Client: How does my starting nanobody sit on its target, a HIT domain-containing protein?

Target: MSQTYDQDNIFAKLLRNEIPSIRVYEDDDVVAFMDVMPQTTGHTLVVPKKASRNILDADPQILEATIKIVQKIAKAIKKAFNAEGITILQFNEKSGGQTVFHLHFHVMPRFEGDKLLAHNDTMETSENLEKAAQKIREAL

Starting nanobody: QLQLVESGGGLVQAGGSMRLSCAASGSIRYFVMGWHRQAPGKQRELVAAIVIDLTRYDDSVKGRFTISRDNTKNTVYLQMNSLKVEDTAVYYCARGDYRGDGEVYWGQGTQVTVSS

Structure prediction before any mutation:
Amino acid sequence: MSQTYDQDNIFAKLLRNEIPSIRVYEDDDVVAFMDVMPQTTGHTLVVPKKASRNILDADPQILEATIKIVQKIAKAIKKAFNAEGITILQFNEKSGGQTVFHLHFHVMPRFEGDKLLAHNDTMETSENLEKAAQKIREAL
Amino acid sequence: QLQLVESGGGLVQAGGSMRLSCAASGSIRYFVMGWHRQAPGKQRELVAAIVIDLTRYDDSVKGRFTISRDNTKNTVYLQMNSLKVEDTAVYYCARGDYRGDGEVYWGQGTQVTVSS
Repeated sequence: MSQTYDQDNIFAKLLRNEIPSIRVYEDDDVVAFMDVMPQTTGHTLVVPKKASRNILDADPQILEATIKIVQKIAKAIKKAFNAEGITILQFNEKSGGQTVFHLHFHVMPRFEGDKLLAHNDTMETSENLEKAAQKIREAL
Repeated sequence: QLQLVESGGGLVQAGGSMRLSCAASGSIRYFVMGWHRQAPGKQRELVAAIVIDLTRYDDSVKGRFTISRDNTKNTVYLQMNSLKVEDTAVYYCARGDYRGDGEVYWGQGTQVTVSS
């Protein structure tokens, strides 16, 4: 059974500006924006603009461009939040933990003794997301 | 099963104002809410969307339309000012899940007709 790309997934809509987002970085190939249900303060999503379902069907050149921005964002987040570590996650298919079928990377600041939950179902306030976004932008 | 019911449409003169309401039978607090419209012979198009208090507008309505919501009443509003004949359409309320594969729920639509 083939897996296809759904043009109406939430990140495709966000990339078309049909859904509002708090962006911290954008170039011709990649956008980074705040996760509105963050697992940690500063939880950021890095998303290539070219449509791919996940890493299994992605254009290698797009992966190369995207991982450079993942690194840039990870460095900014570590600085912005004085983080002791960074967790980077990328999921492939439902059994691998994927829930939005457009390639994306999670980048999260980490601190000694913290715990990551499997997911967070509660939206953060726009005020707190904007404060976190501004710290990240200043650290880029 | 979630129900979305639009109201407030009707006939209005060009330059006038109208407020649409969308009453949801369940919570809207943690969802993306939106208004779309479909003019005769055209595809349905986004008018406005709101998540939390972040808003997004189609360029054709910026400065004239305002989306808002009242989470305690599970209601989304579209205030439409300076209406033009080209705003004539059926307006649909939608609820989508921000977290991914969740279903998009649509209302039945309400007609807005702007006369010159």

Consultant: All structures and binding effects here are computed, not measured. Numbering is sequential along each chain, with no antibody scheme.

The binder mainly covers two target loops. At the first, binder V32 lies against target I19, framework L46 meets E18, and R56 touches N17 and P20. At the second, binder Y30 rests on target T122 and M123, while R99 pairs with D121. Binder V51, I52 and Y98 gather around target M123, D53 hydrogen bonds to S126, and L54 spans P20, I22 and S126.

Client: For the first round, I'm thinking about R56K in the binder. Worth it?

Consultant: Not for binding; no real change is expected. Arginine at this CDR2 position touches target N17 and P20 and hydrogen bonds to the N17 backbone. Lysine, also long and positive, keeps both contacts without the bond, which suggests the bond adds little. The starting design remains the current lead.

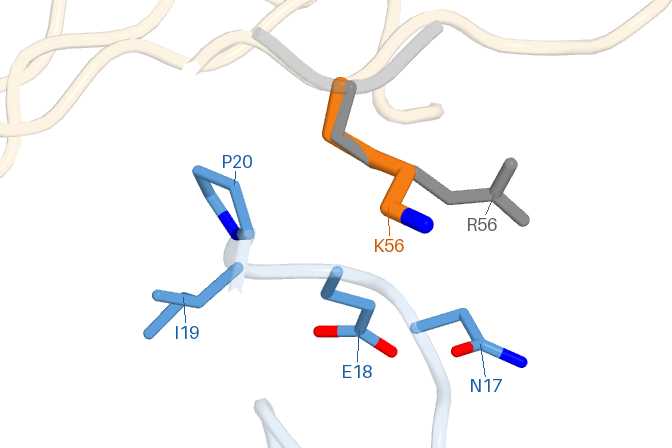
R56K beside target N17, E18, I19 and P20, with the old side chain gray, the new one orange and target residues blue. The close-ups each come from a single predicted structure, whose polar contacts are dashed; the text counts only contacts that most of the models share.

Client: Could R56V weaken the interaction?

Consultant: Unlikely; it is predicted to strengthen it greatly. Valine gives up the bond to target N17 and lies against E18, I19 and P20, while binder R99 picks up target H119. A compact, nonpolar side chain probably fits this loop better than a flexible, charged one. The R56V design becomes the current lead.

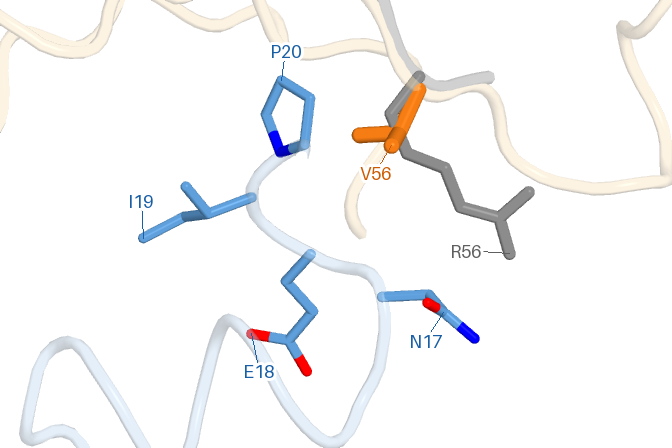
R56V with target N17, E18, I19 and P20.

Client: What's the effect of L54H on binding?

Consultant: Negative, and strongly so in the prediction. This CDR2 leucine contacts target P20, I22 and S126. The histidine variant has no reliable placement on the target, so its contacts can't be described. A polar ring may be a poor partner for the nonpolar proline and isoleucine. Leucine stays.

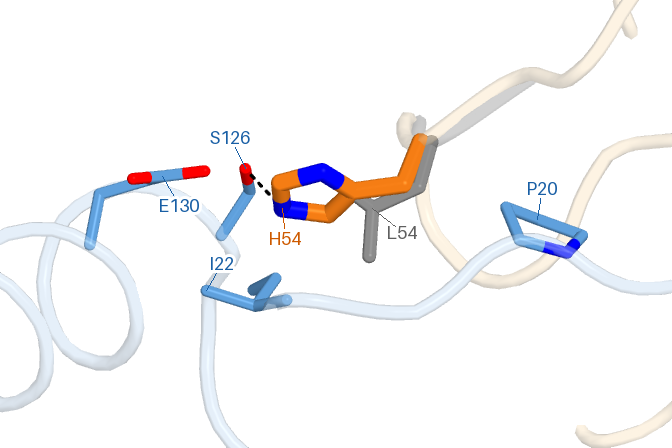
L54H with target P20, I22, S126 and E130.

Client: Does the Y98T variant enhance binding?

Consultant: No, it reduces predicted binding. In the current lead, this CDR3 tyrosine reaches target V36, M37 and M123, whereas threonine reaches only M123. It seems too short to cover the hydrophobic patch, so tyrosine is kept.

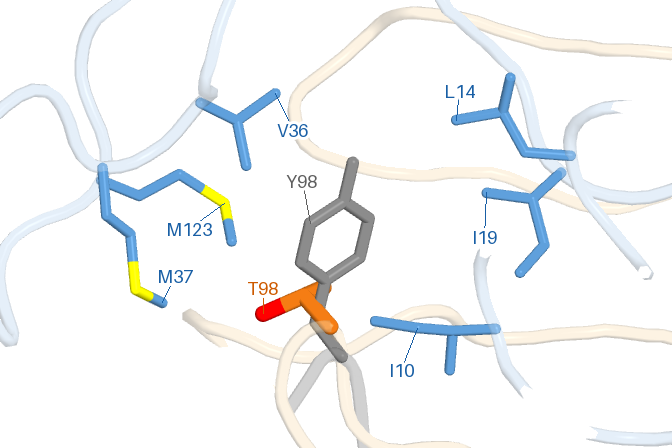
Y98T with target residues including V36, M37 and M123.

Client: Is binding gained or reduced with L54Y?

Consultant: Reduced, as modelled. Tyrosine keeps leucine's contacts with target P20, I22 and S126, reaches E130, and hydrogen bonds to both E130 and the S126 backbone. Those contacts don't explain the decline, though accommodating a bulky ring and taking water away from polar groups may cost more than the bonds repay. The current lead stands.

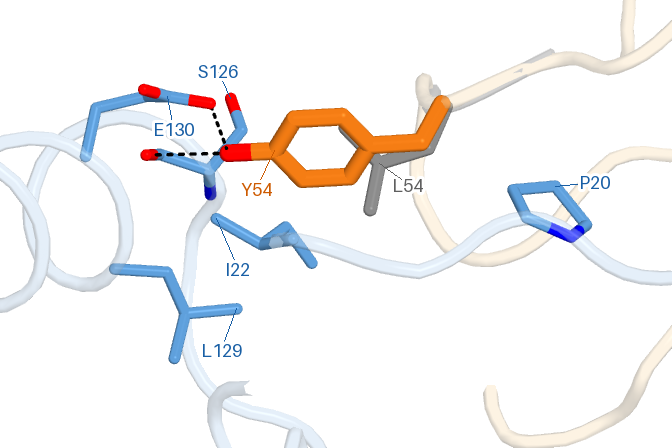
L54Y with target P20, I22, S126, L129 and E130.

Client: Would G96E be worth making?

Consultant: Probably, yes. A gain in binding is predicted. Glycine at this CDR3 position has no lasting contact with the target. Glutamate lies against target I10 and K13 and forms a salt bridge with the lysine, so the benefit plausibly comes from reaching unused surface with a complementary charge. G96E joins R56V in the current lead.

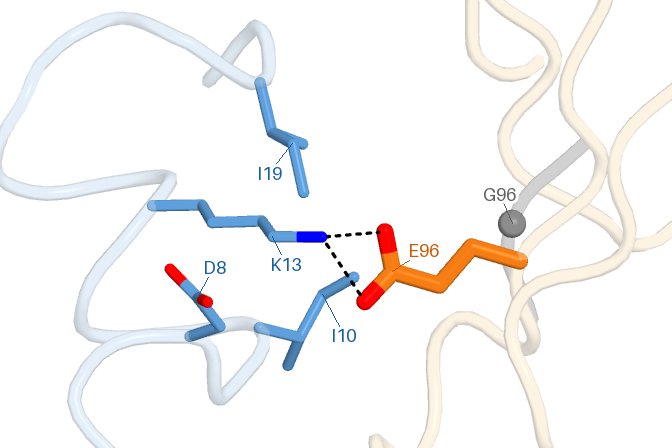
G96E with target D8, I10, K13 and I19.

Client: Could V56K weaken the interaction?

Consultant: Yes, it is expected to. In the current lead, valine touches the whole target stretch from N17 to P20. Lysine holds N17 and P20 but loses E18 and I19, supporting the idea that close nonpolar packing along the loop matters here. Valine is retained.

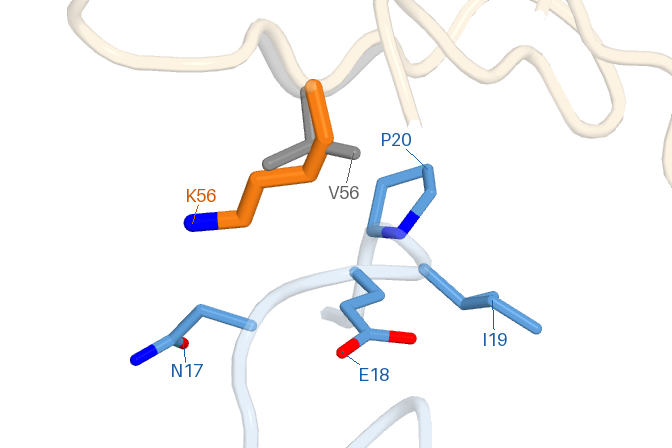
V56K with target N17, E18, I19 and P20.

Client: What does Y30N do to binding?

Consultant: Positive, by prediction. This CDR1 tyrosine rests on target T122 and M123. Asparagine still touches T122 and hydrogen bonds to the backbone of D121 and M123. Elsewhere, binder V51 gains target V36 and binder V56 loses target N17. A short amide seems well matched to the loop's available backbone groups. The current lead is now Y30N/R56V/G96E.

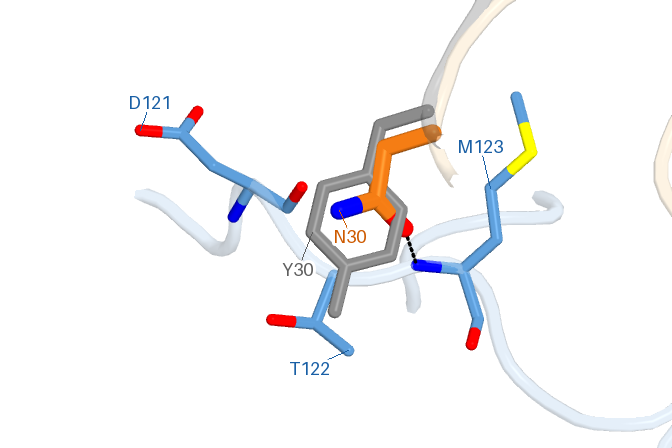
Y30N with target D121, T122 and M123.

Client: Does D53P enhance binding?

Consultant: No, computed binding falls sharply. Aspartate in CDR2 hydrogen bonds to target S126, while proline merely rests against it. Binder I52 gains contact with that serine, but L54 loses it and V51 loses target V36. Both the missing bond and proline's constraint on the backbone could contribute. Aspartate stays.

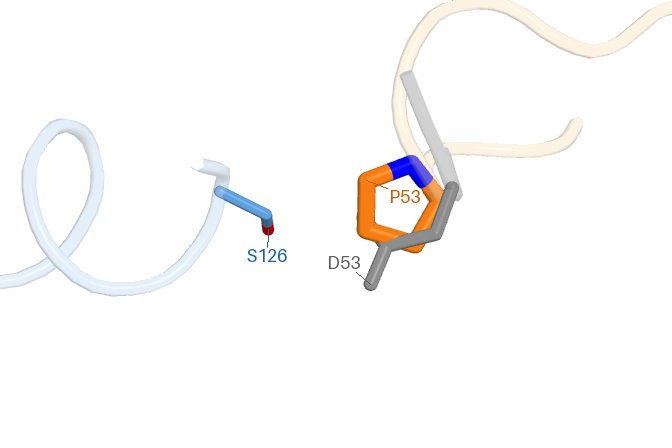
D53P with target S126.

Client: Is binding gained or reduced with N30M?

Consultant: A reduction is predicted. Methionine touches target D121 and T122, but its side chain can't replace asparagine's hydrogen bonds to the D121 and M123 backbone. Binder V51 also slips off target V36. As with tyrosine, packing alone appears less useful here than those bonds, so asparagine is kept.

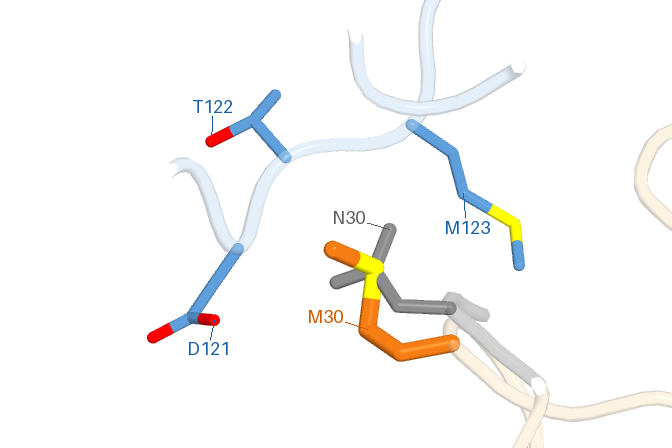
N30M with target D121, T122 and M123.

Client: I'm considering L54M this round. Is it worthwhile?

Consultant: Not for binding, which is expected to stay about the same. Methionine keeps target P20 and I22 but not S126. Binder E96 also loses its packing against target K13, and R99 its bond to the N120 backbone, at no evident cost. A flexible, nonpolar chain near leucine's size seems an adequate substitute, but the current lead keeps leucine.

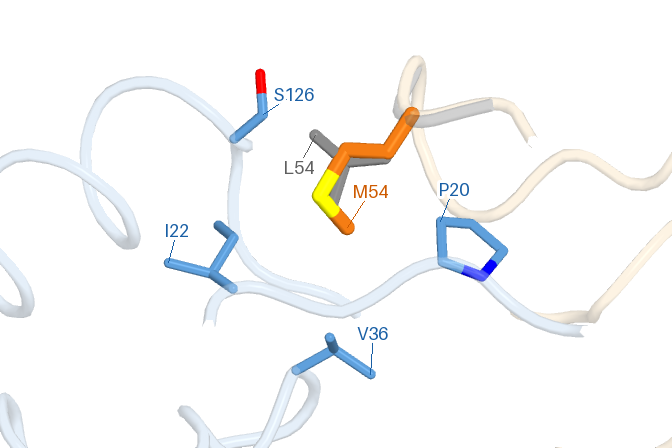
L54M with target P20, I22, V36 and S126.

Client: Could R99T weaken the interaction?

Consultant: Yes, weaker binding is predicted. This CDR3 arginine lies against target M37, bonds to the N120 backbone and forms a salt bridge with D121. Threonine only grazes target I10, T99 and V100, and binder V51 loses target V36. Arginine's reach and positive charge probably both count, and it stays.

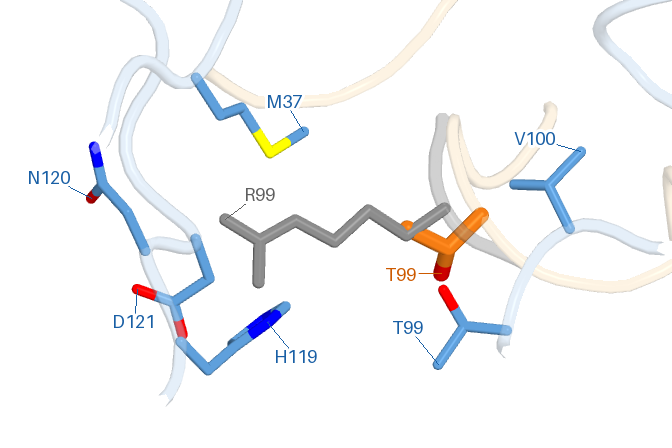
R99T with target M37, T99, V100, H119, N120 and D121.

Client: What's the effect of D53Y on binding?

Consultant: Negative, with a large predicted loss. Aspartate's hydrogen bond to target S126 gives way to a glancing contact. Binder R99 gains a bond to target H119, but N30 loses its packing on T122 and V51 on V36. Proline and tyrosine both drop the serine bond and both fare badly, suggesting that a small hydrogen bond acceptor suits this site. The substitution isn't kept.

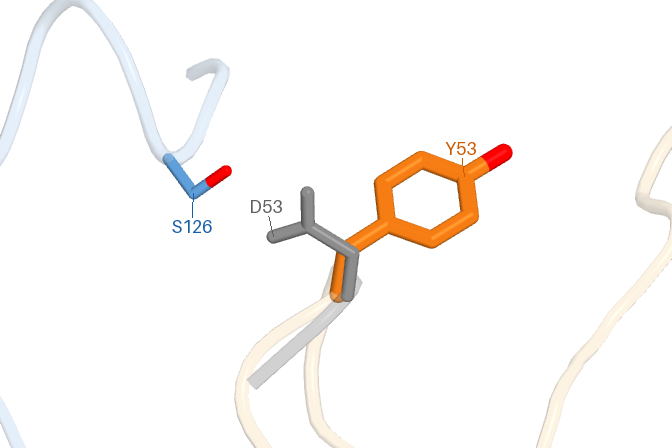
D53Y with target S126.

Client: Does the I52P variant improve binding?

Consultant: No, modelled binding declines. This CDR2 isoleucine contacts target V36, M123 and T125. Proline loses T125, and neighboring binder V51 loses V36, although D53 gains packing and a backbone bond with target S126. Reduced nonpolar coverage or an altered loop shape may outweigh those additions. Isoleucine remains.

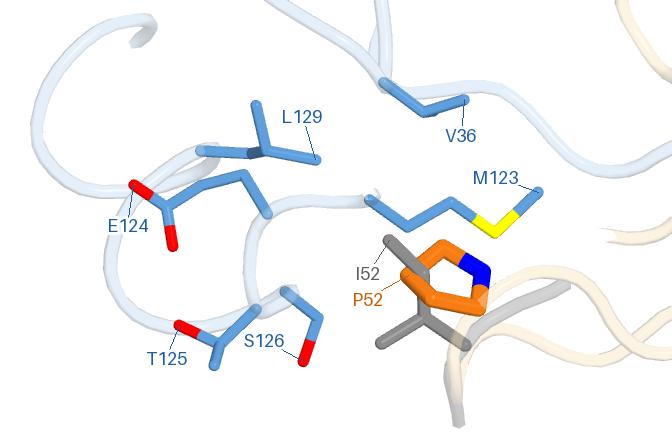
I52P with target residues including V36, M123, T125 and S126.

Client: With L54G, is binding gained or reduced?

Consultant: Greatly reduced, according to the prediction. Glycine has no side chain to take over leucine's contacts with target P20, I22 and S126, and how this variant would sit is uncertain. Lost hydrophobic packing is a likely cause, perhaps along with a floppier CDR2. The current lead is unchanged.

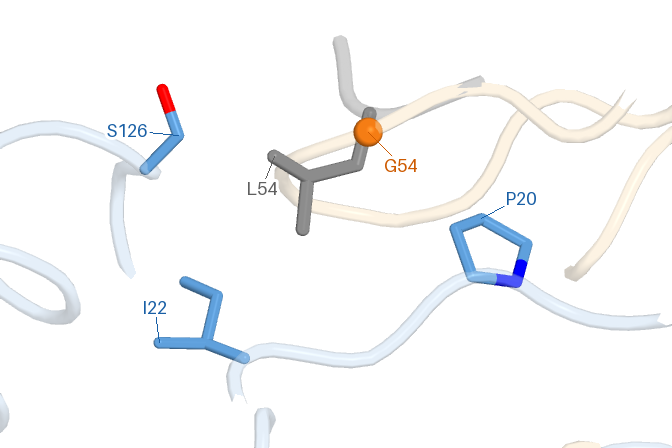
L54G laid onto the earlier design's pose, with target P20, I22 and S126.

Client: How about A49Y? Worth it?

Consultant: Probably not; binding is predicted to fall steeply. This CDR2 alanine only brushes target E18 and P20. Tyrosine reaches target I19, while binder E96 loses its packing against K13. The contacts hardly account for so large a drop, though the ring may crowd a space suited to a small residue. Alanine stays.

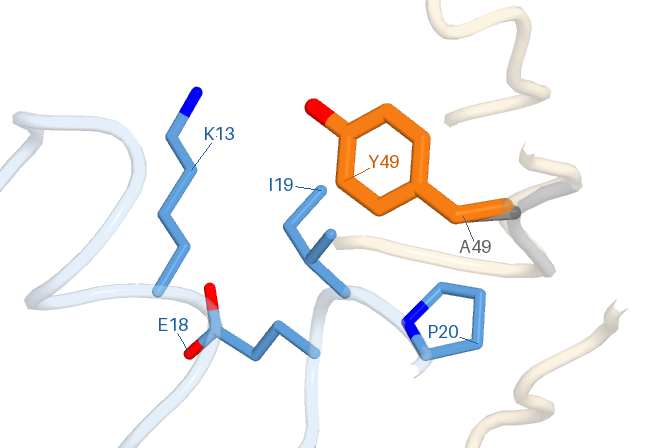
A49Y with target K13, E18, I19 and P20.

Client: Which design ranks highest overall?

Consultant: Y30N/R56V/G96E, which is predicted to bind far better than the start and has a confidently modelled interface.

Its sequence: QLQLVESGGGLVQAGGSMRLSCAASGSIRNFVMGWHRQAPGKQRELVAAIVIDLTVYDDSVKGRFTISRDNTKNTVYLQMNSLKVEDTAVYYCAREDYRGDGEVYWGQGTQVTVSS

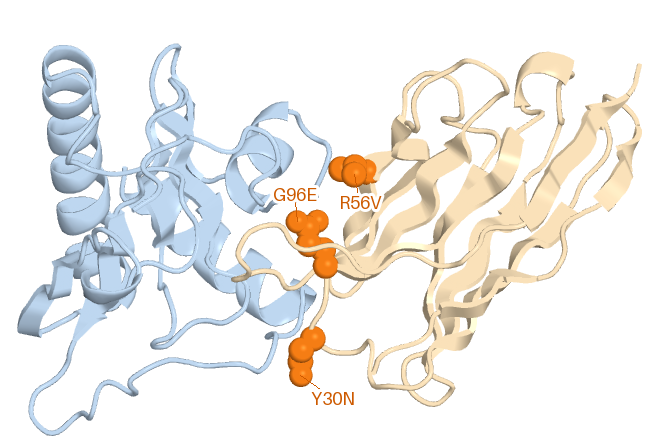
The whole final complex, with the target pale blue, the binder pale orange and the Y30N/R56V/G96E side chains as orange spheres.

Client: So what does this target want from a binder?

Consultant: The predictions favor a nonpolar center with well-sized side chains. That means compact valine at binder 56 against target E18 to P20, leucine or methionine at 54 against P20 and I22, and isoleucine at 52 and tyrosine at 98 over V36 and M123. Binder V32, L46 and V51 also make contact, but no round tests them.

Around that center, they favor specific polar partners: asparagine at binder 30 for the target's D121 and M123 backbone, aspartate at 53 for S126, glutamate at 96 for K13, and arginine at 99 for D121.

They disfavor long positive side chains at binder 56, aromatic rings or glycine at 54, proline at 52 or 53, tyrosine at 49 or 53, bulky packing residues at 30, and shortening 98 or 99 to threonine. Extra contacts alone are a poor guide: tyrosine at 54 adds hydrogen bonds and still lowers predicted binding.